Mutations of a nanobody against a DUF4406 domain-containing protein

The binder covers a surface formed by two helices, a loop and neighbouring strands of a DUF4406 domain-containing protein from a Thermoplasmata archaeon. It is a nanobody of 120 residues with three binding loops, CDR1, CDR2 and CDR3. All structures and binding effects described here are computed estimates that still need experimental confirmation.

Target sequence: MRKVYIAGPMTGKYDFNYPAFDRLSKEWEDRGWAVINPANSFNRNQGLTHEEYIRAAIHLILQADALALMVGWEDSKGAKLEAAIAQTLGLPVYQAENCRPIVMDDSRLDIRAIA

Starting nanobody sequence: QVQLQESGGGLVQPGGSLRLSCTASESKYSFFSMGWYRQISGKERELVARIFGFSNRTDYSDSVKGRFTITRDNTKNTVYLQMNSLKRGDTAVYYCNALELTIFKSENIWGQGTQVTVSS

The predicted pose of the binder on its target:
């Protein structure tokens, strides 16, 4: 079964945006994907530092067959980093809300600004 | 699925030392943390020490800082708890814990426990 990682803004959102992650996960599951939902994988309130979260996220992305980007990902440092990793790995990238492919290019990702 | 095998408990006099070890049954799993909790008779399980799997950060309860040291050998999927300067209040069942990262959910895995008794 093909696996999709859901990437999007979490830090600074109400409830860490978990309801949006959960809703989109259900929609992708209904379309026949195994979903890697970072809200579930990191067991909400695990006390991870930001670095530990990023290291765990990279580990999960390496196991995914695709990345799905939520609306607002461009304003999230974490989601931009995850998108840059997926692009570098050659993973298919989709918009999470409509399941349509998107083409990533360097102008949409500035990895120097993320670091 | 993954199982934790503990060893190293026993009876020791106050001021003595013991080394606990805990080995995960499969090497392919990723853990947020591995470590040790203890249950003193009549009390709830409490954290003793843990080491985070995505860093070298360690976390100790105040009652053991400076006396206990947790280390990890990733080549053996094993964590060690070196317990020095043991006190009678350290008498407890010590449980290995691993917080496993899975693609669907993180899961706590517990060992069976090993008795540490500090008594003269």
């Amino acid at each position: 079964m093909r696996k999709v990682y859901i990437a999007g803004p979490m830090t600074g959102k109400y409830d860490f945006n978990y309801p949006a992650f959960d809703r989109l996960s259900k929609e992708w599951e209904d379309r026949g994907w195994a979903v890697i939902n970072p809200a579930n994988s990191f067991n909400r309130n695990q006390g991870l530092t930001h670095e530990e979260y990023i290291r765990a996220a990279i580990h999960l992305i390496l196991q995914a067959d695709a990345l799905a980007l939520m609306v607002g990902w461009e304003d999230s440092k974490g989601a931009k980093l995850e998108a840059a990793i997926a692009q570098t790995l050659g993973l298919p990238v989709y918009q999470a809300e409509n399941c349509r492919p998107i083409v990533m290019d360097d102008s949409r990702l500035d990895i120097r600004a993320i670091a | 699925q993954v199982q934790l095998q503990e060893s190293g408990g026993g009876l020791v006099q106050p001021g003595g030392s013991l080394r606990l070890s805990c080995t995960a049954s499969e090497s392919k799993y990723s853990f947020f943390s591995m470590g040790w909790y203890r249950q003193i008779s009549g009390k709830e399980r409490e954290l003793v020490a843990r080491i985070f799997g995505f860093s070298n950060r360690t976390d100790y309860s105040d009652s053991v800082k400076g006396r206990f040291t947790i280390t990890r050998d990733n080549t053996k999927n094993t964590v060690y708890l070196q317990m020095n300067s043991l006190k009678r209040g350290d008498t407890a069942v010590y449980y290995c814990n691993a917080l496993e990262l899975t693609i669907f959910k993180s899961e706590n895995i517990w060992g069976q426990g090993t008795q540490v008794t500090v008594s003269s």

Residues are numbered sequentially along each chain rather than by an antibody scheme. Every mutation is in the binder and is made on the running best, initially the starting design.

The first mutant, F52R, changes a CDR2 phenylalanine that lies against target E52. After F52R, the predicted affinity for the target is lower. The mutant has no reliable pose from which to read contacts. Arginine could in principle pair with the glutamate, but binder R57 already does so, and the flat ring may be more useful than a second positive charge.

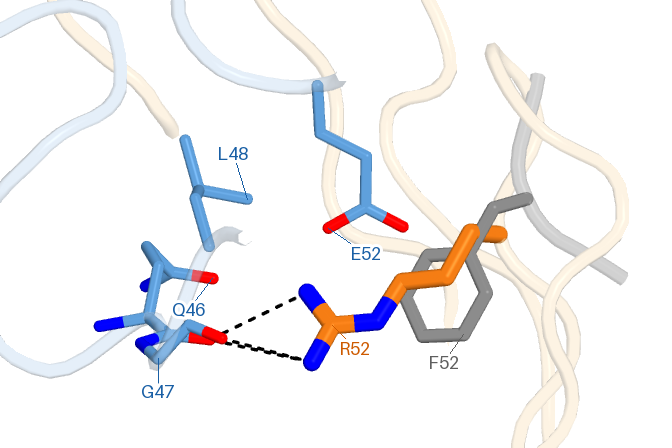
F52R is shown with the old side chain in gray, the new one in orange and target Q46, G47, L48 and E52 in blue. Here and below, any dashes link polar atoms that lie close in one sampled model; the text counts only contacts that most of the models share.

S55Y replaces a CDR2 serine that touches target E52 and hydrogen-bonds to it. The computed effect on binding is negative, and the mutant's position on the target is uncertain. Tyrosine keeps a hydroxyl but holds it much farther from the backbone, probably too far to reproduce the serine's bond.

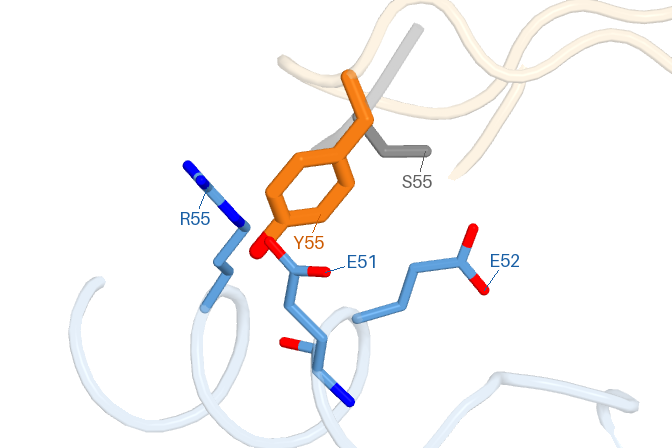
S55Y is laid onto the earlier design's pose, beside target E51, E52 and R55.

F54Y adds a hydroxyl to a CDR2 ring that rests on target R55, A56 and H59, while the residue's backbone hydrogen-bonds to R55. Once it is made, the binder is expected to grip more loosely than the running best does. No dependable pose emerges. One possibility is that the hydroxyl loses water against the helix without finding a partner.

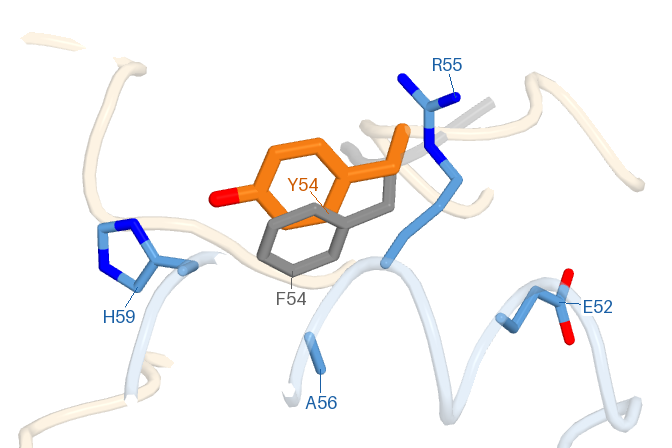
F54Y is shown with target E52, R55, A56 and H59.

S106T adds a methyl group to a CDR3 serine that hydrogen-bonds to target N43. Against the running best, it is predicted to leave binding essentially unchanged, and serine is kept. The pose is uncertain, although the retained hydroxyl may allow similar bonding.

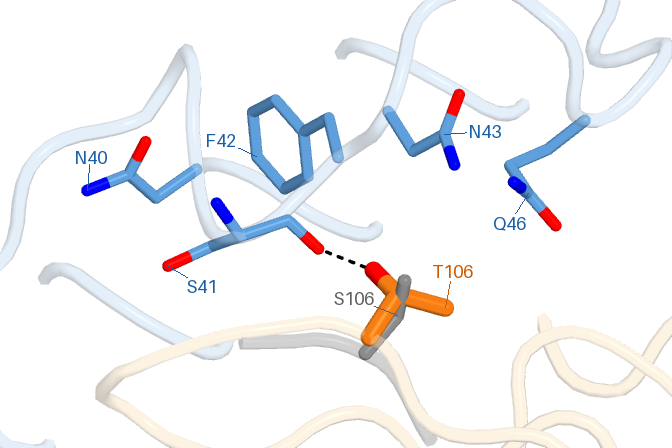
S106T is shown with target N40, S41, F42, N43 and Q46.

In CDR1, S30P replaces a serine that both touches and hydrogen-bonds to target H59. After this mutation, the modelled affinity is higher, and the mutant becomes the running best. Proline stays against H59 without the hydrogen bond. In CDR3, binder I103 gains contact with target K3 and binder F104 with target V35, while binder T102 loses its backbone bond to target S41. Proline may help by stiffening CDR1 and presenting a nonpolar face to the histidine.

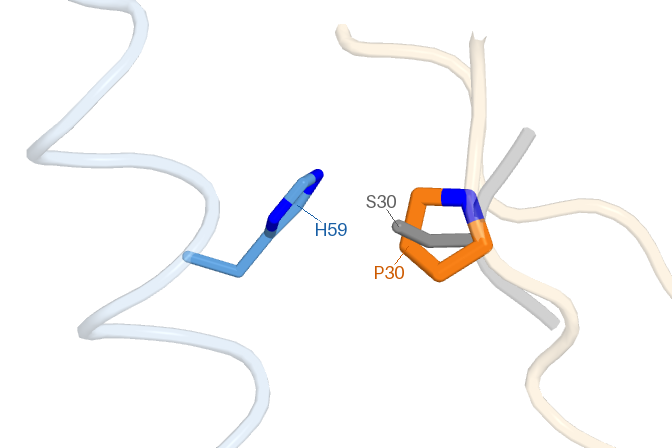
S30P is shown with target H59.

R50Y changes a CDR2 arginine that only grazes target Q46. Its predicted effect on binding is negative. With no trustworthy pose and so little original contact, the cause is unclear, though a rigid ring may lack the reach that arginine has toward this polar loop.

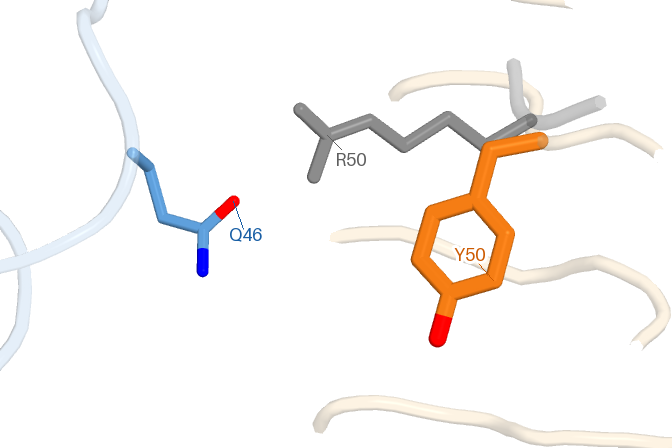
R50Y is shown with target Q46.

T102L alters a CDR3 threonine in marginal contact with target S41 and L60. With it, the binder is expected to hold the target more tightly, and the mutation is carried forward alongside S30P. Leucine itself only brushes L60, but binder F104 gains target K3 and I36, while binder I103 gives up K3. The benefit therefore seems indirect, perhaps arising from a change in the shape of CDR3.

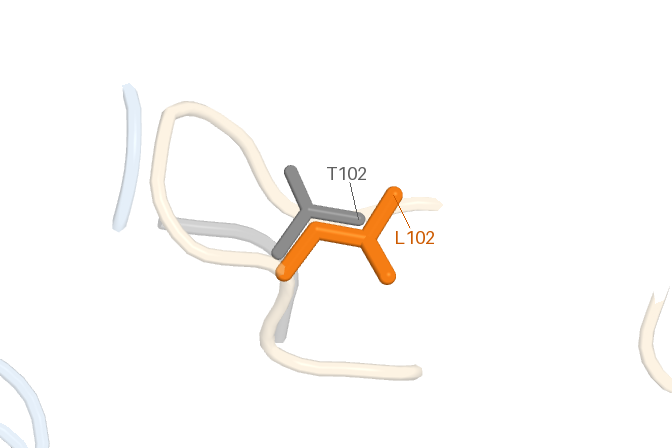
T102L is shown with no target residue close enough to be drawn.

L101I rearranges a CDR3 side chain seated against target S41, A56 and L60. Against the running best, it is predicted to make a poorer binder, and its pose is unresolved. Isoleucine is as large and as hydrophobic as leucine but branches at the beta carbon, next to the backbone, so shape is the likely problem.

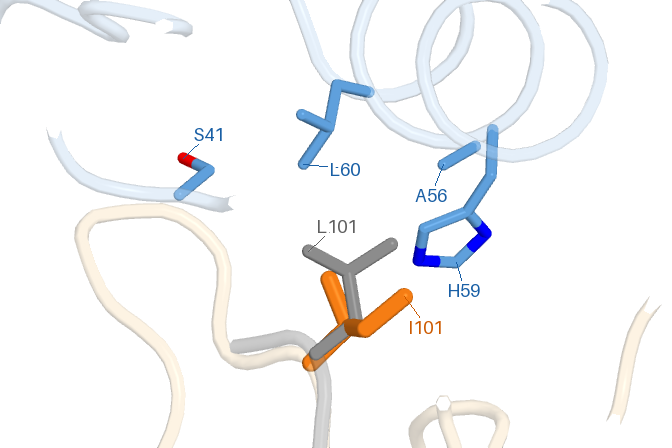
L101I is shown with target S41, A56, H59 and L60.

L102I makes the same exchange at the neighbouring leucine, which has only a light contact with target L60. The computed affinity is then lower, with no reliable pose. Threonine and isoleucine are both beta-branched and both fare worse here than leucine, which suggests that such branching hinders the loop's preferred conformation.

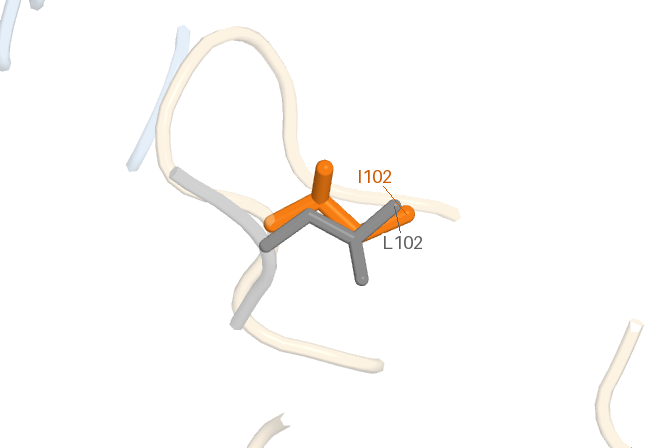
L102I is shown with no target residue near enough to appear.

F54Y is now made on the S30P/T102L background, where the phenylalanine touches target E52, R55 and A56 and keeps its backbone bond to R55. The predicted effect is strongly negative. The pose again cannot be established, but a loss in both backgrounds supports the inference that this site has little room for a hydroxyl.

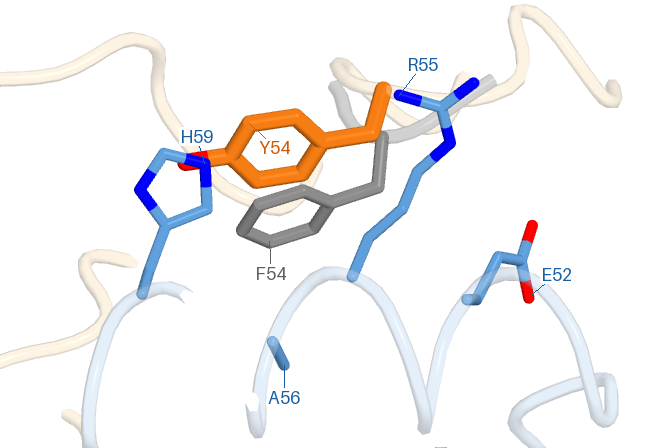
F54Y on the S30P/T102L background is shown with target E52, R55, A56 and H59.

L101T puts a smaller, polar residue in place of the leucine that contacts target S41, A56 and L60. Once it is made, the binder is expected to grip far more loosely, and no settled pose is found. Threonine shares isoleucine's branching and also gives up hydrophobic bulk, which plausibly accounts for the larger loss.

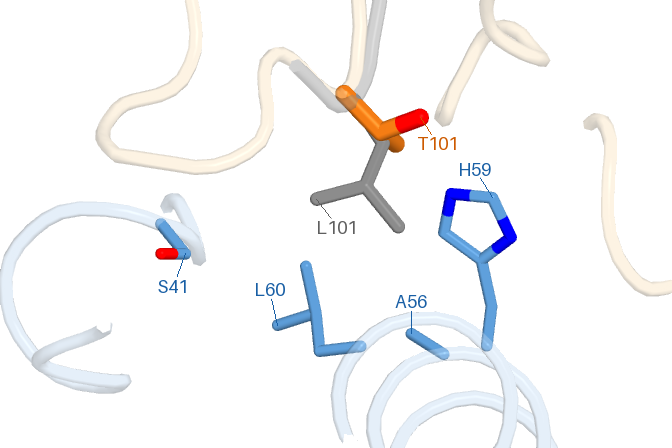
L101T is shown with target S41, A56, H59 and L60.

I103Y enlarges a CDR3 residue lying against target I36 and Q63. It is predicted to leave the nanobody a poorer binder than the running best. Tyrosine contacts target K3, A34 and I36 and forms a backbone hydrogen bond to target S41, but binder F104 loses target K3, A34 and V35. The two rings apparently compete for the same patch, so the new contacts come at a neighbour's expense.

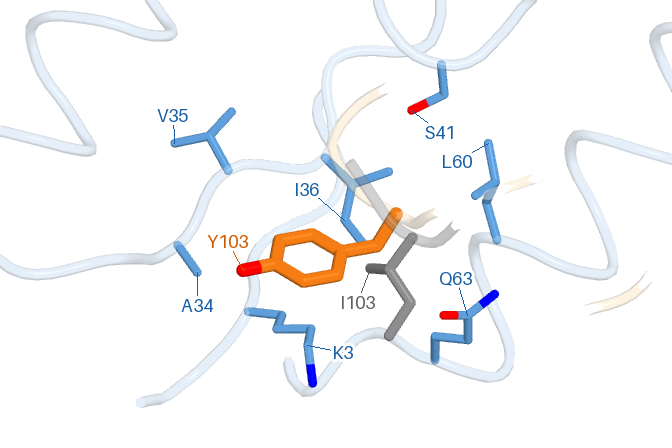
I103Y is shown with target K3, A34, V35, I36, S41, L60 and Q63.

F32L shrinks a CDR1 residue that presses on target S41, F42, L48 and A56. After F32L, the predicted affinity is much higher, and the mutation joins S30P and T102L in the running best. Leucine only skims S41, L48 and A56, while binder R50 gains a hydrogen bond to the backbone of target Q46. The contacts do not fully explain so large a gain. The ring may have crowded the interface, with leucine letting the surrounding residues settle.

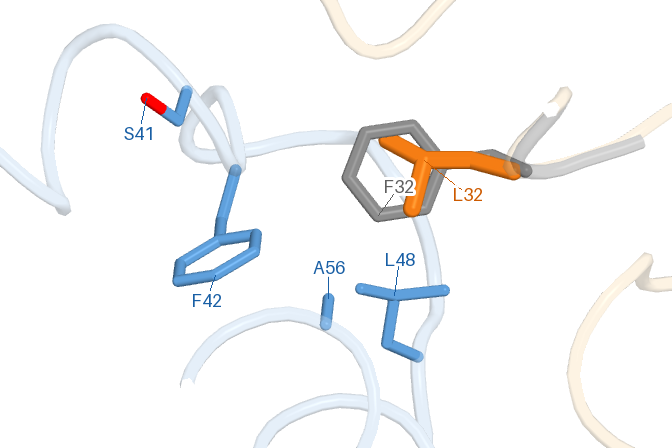
F32L is shown with target S41, F42, L48 and A56.

R57A truncates a CDR2 arginine that forms a salt bridge with target E52, touches target T49 and hydrogen-bonds to the backbone of target G47. The computed effect on binding is about neutral, and arginine is retained. Alanine makes no lasting contact, and binder S55 no longer rests on target E52. However, binder F52 picks up T49, and the backbones of binder G53 and F54 hydrogen-bond to target E52, which probably offsets the losses.

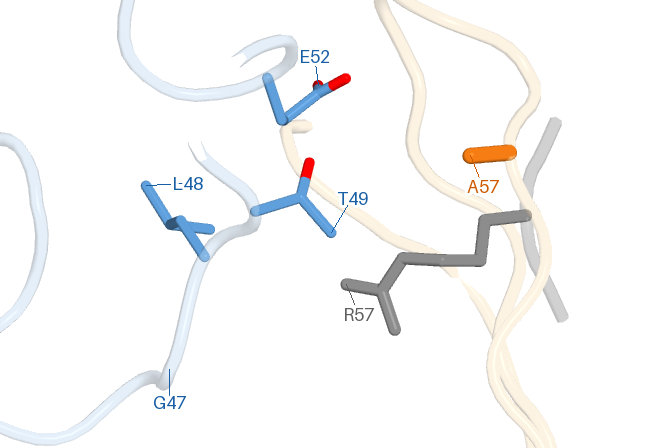
R57A is shown with target G47, L48, T49 and E52.

S106D places a negative charge where serine now makes a backbone-to-backbone hydrogen bond with target N40 and another bond to the backbone of target S41. With this mutation, the expected grip is far looser. Aspartate touches target S41 and F42, bonds backbone to backbone with S41 and also bonds to the backbone of target N43. The shifted bonding and the cost of partly burying a charge may explain why it does so much worse than serine, whereas neutral threonine was tolerated in the starting design.

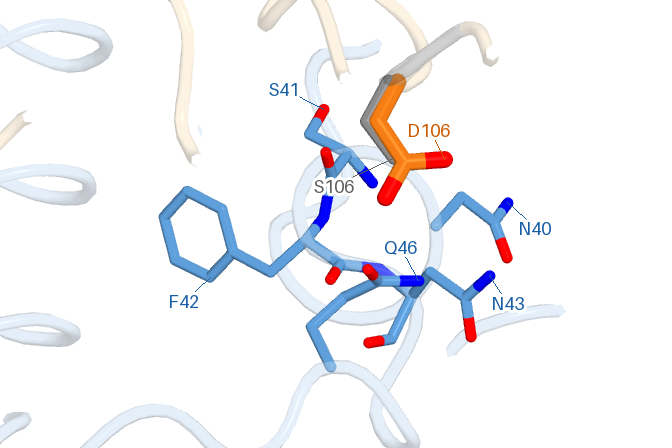
S106D is shown with target N40, S41, F42, N43 and Q46.

F54Q exchanges the ring, now resting on target R55 and A56, for a flexible amide. Against the running best, it is predicted to give a poorer binder. Glutamine keeps the contact with R55 but not A56, and binder R50 gains a further hydrogen bond to target Q46. That bond apparently cannot make up for the loss of nonpolar cover on the helix.

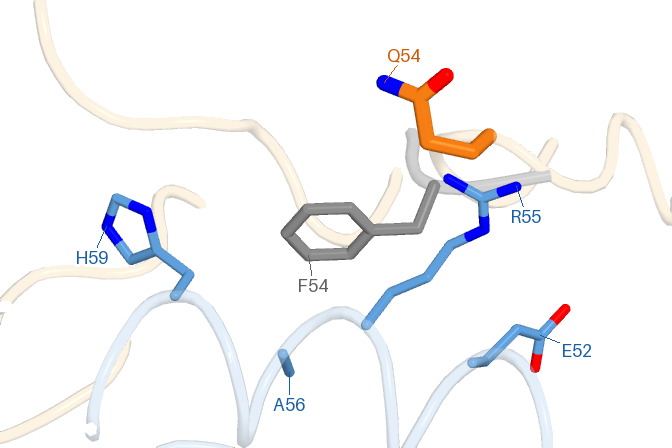
F54Q is shown with target E52, R55, A56 and H59.

F54E puts a carboxylate in place of the same ring over target R55 and A56. After F54E, the modelled affinity is lower. Glutamate forms a salt bridge with R55, but the A56 contact disappears, as does the bond from binder R50 to the backbone of target Q46. Together with tyrosine and glutamine, this suggests that the site prefers a wholly nonpolar side chain even when a charge pair is available.

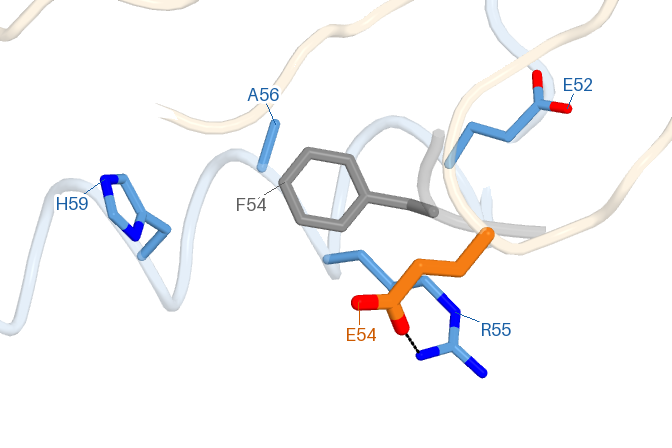
F54E is shown with target E52, R55, A56 and H59.

F104G removes a CDR3 ring that covers target K3, A34, V35 and I36. Its predicted effect is roughly neutral, and the running best is unchanged. Glycine makes only faint contact with target V35, I36, N40 and S41. Binder I103 gains target K3 and Q63 and binder F54 gains target H59, while binder L101 loses target S41 and A56. A more flexible loop may be redistributing its contacts at little net cost.

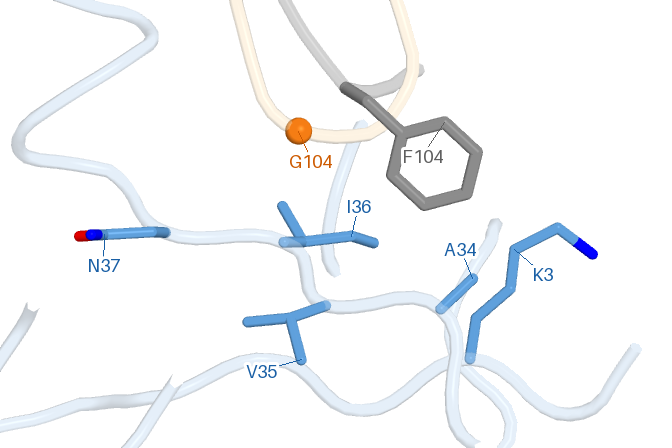
F104G is shown with target K3, A34, V35, I36 and N37.

F104Q substitutes a polar side chain for that ring on target K3, A34, V35 and I36. Once it is made, the binder is expected to hold more loosely than the running best does. Glutamine touches V35 and hydrogen-bonds to its backbone, and binder F54 again reaches target H59. Glutamine probably offers neither the broad nonpolar face of phenylalanine nor the freedom to rearrange that glycine allows.

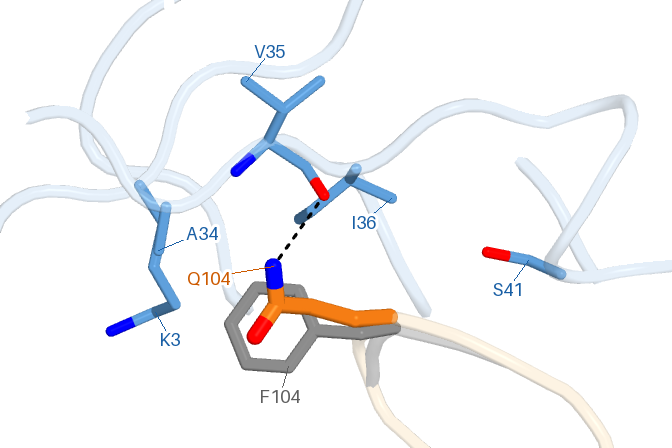
F104Q is shown with target K3, A34, V35, I36 and S41.

The best design overall is S30P/F32L/T102L. It is predicted to bind far better than the starting nanobody, and its interface is modelled with confidence.

Final nanobody sequence: QVQLQESGGGLVQPGGSLRLSCTASESKYPFLSMGWYRQISGKERELVARIFGFSNRTDYSDSVKGRFTITRDNTKNTVYLQMNSLKRGDTAVYYCNALELLIFKSENIWGQGTQVTVSS

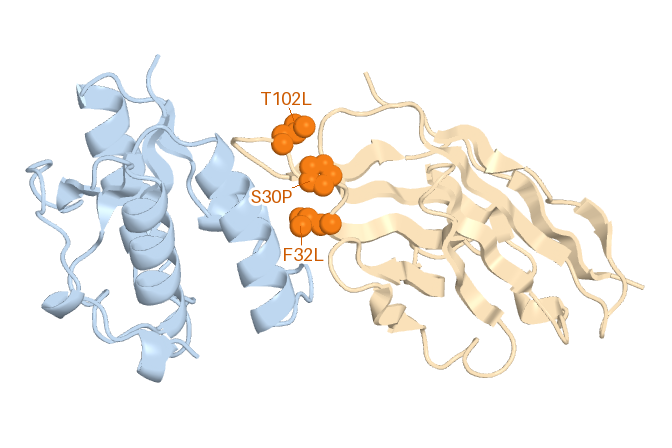
The final complex is shown with the target in pale blue, the binder in pale orange and the side chains that differ from the start as orange spheres.

On this target, the predictions favor well-fitted nonpolar side chains at the main contacts. These are binder L101 against target S41, F42, A56 and L60, binder F54 on target R55 and A56, binder F52 on target L48 and E52, and binder I103 on target I36. Proline suits binder position 30 beside target H59, and leucine suits positions 32 and 102 despite little direct contact.

Around these, the predictions favor a small hydroxyl at binder position 55 for target E52, a small neutral residue at 106 beside target N40 and S41, and arginine at 50 for target Q46. Binder R57 and F104 make extensive contacts, yet either can be cut back with little computed change. The choices to avoid are polar groups at 54, beta branching at 101 or 102, tyrosine at 50, 55 or 103, arginine at 52, glutamine at 104 and a negative charge at 106. A new salt bridge or hydrogen bond does not by itself raise the predicted affinity when it displaces a good nonpolar fit.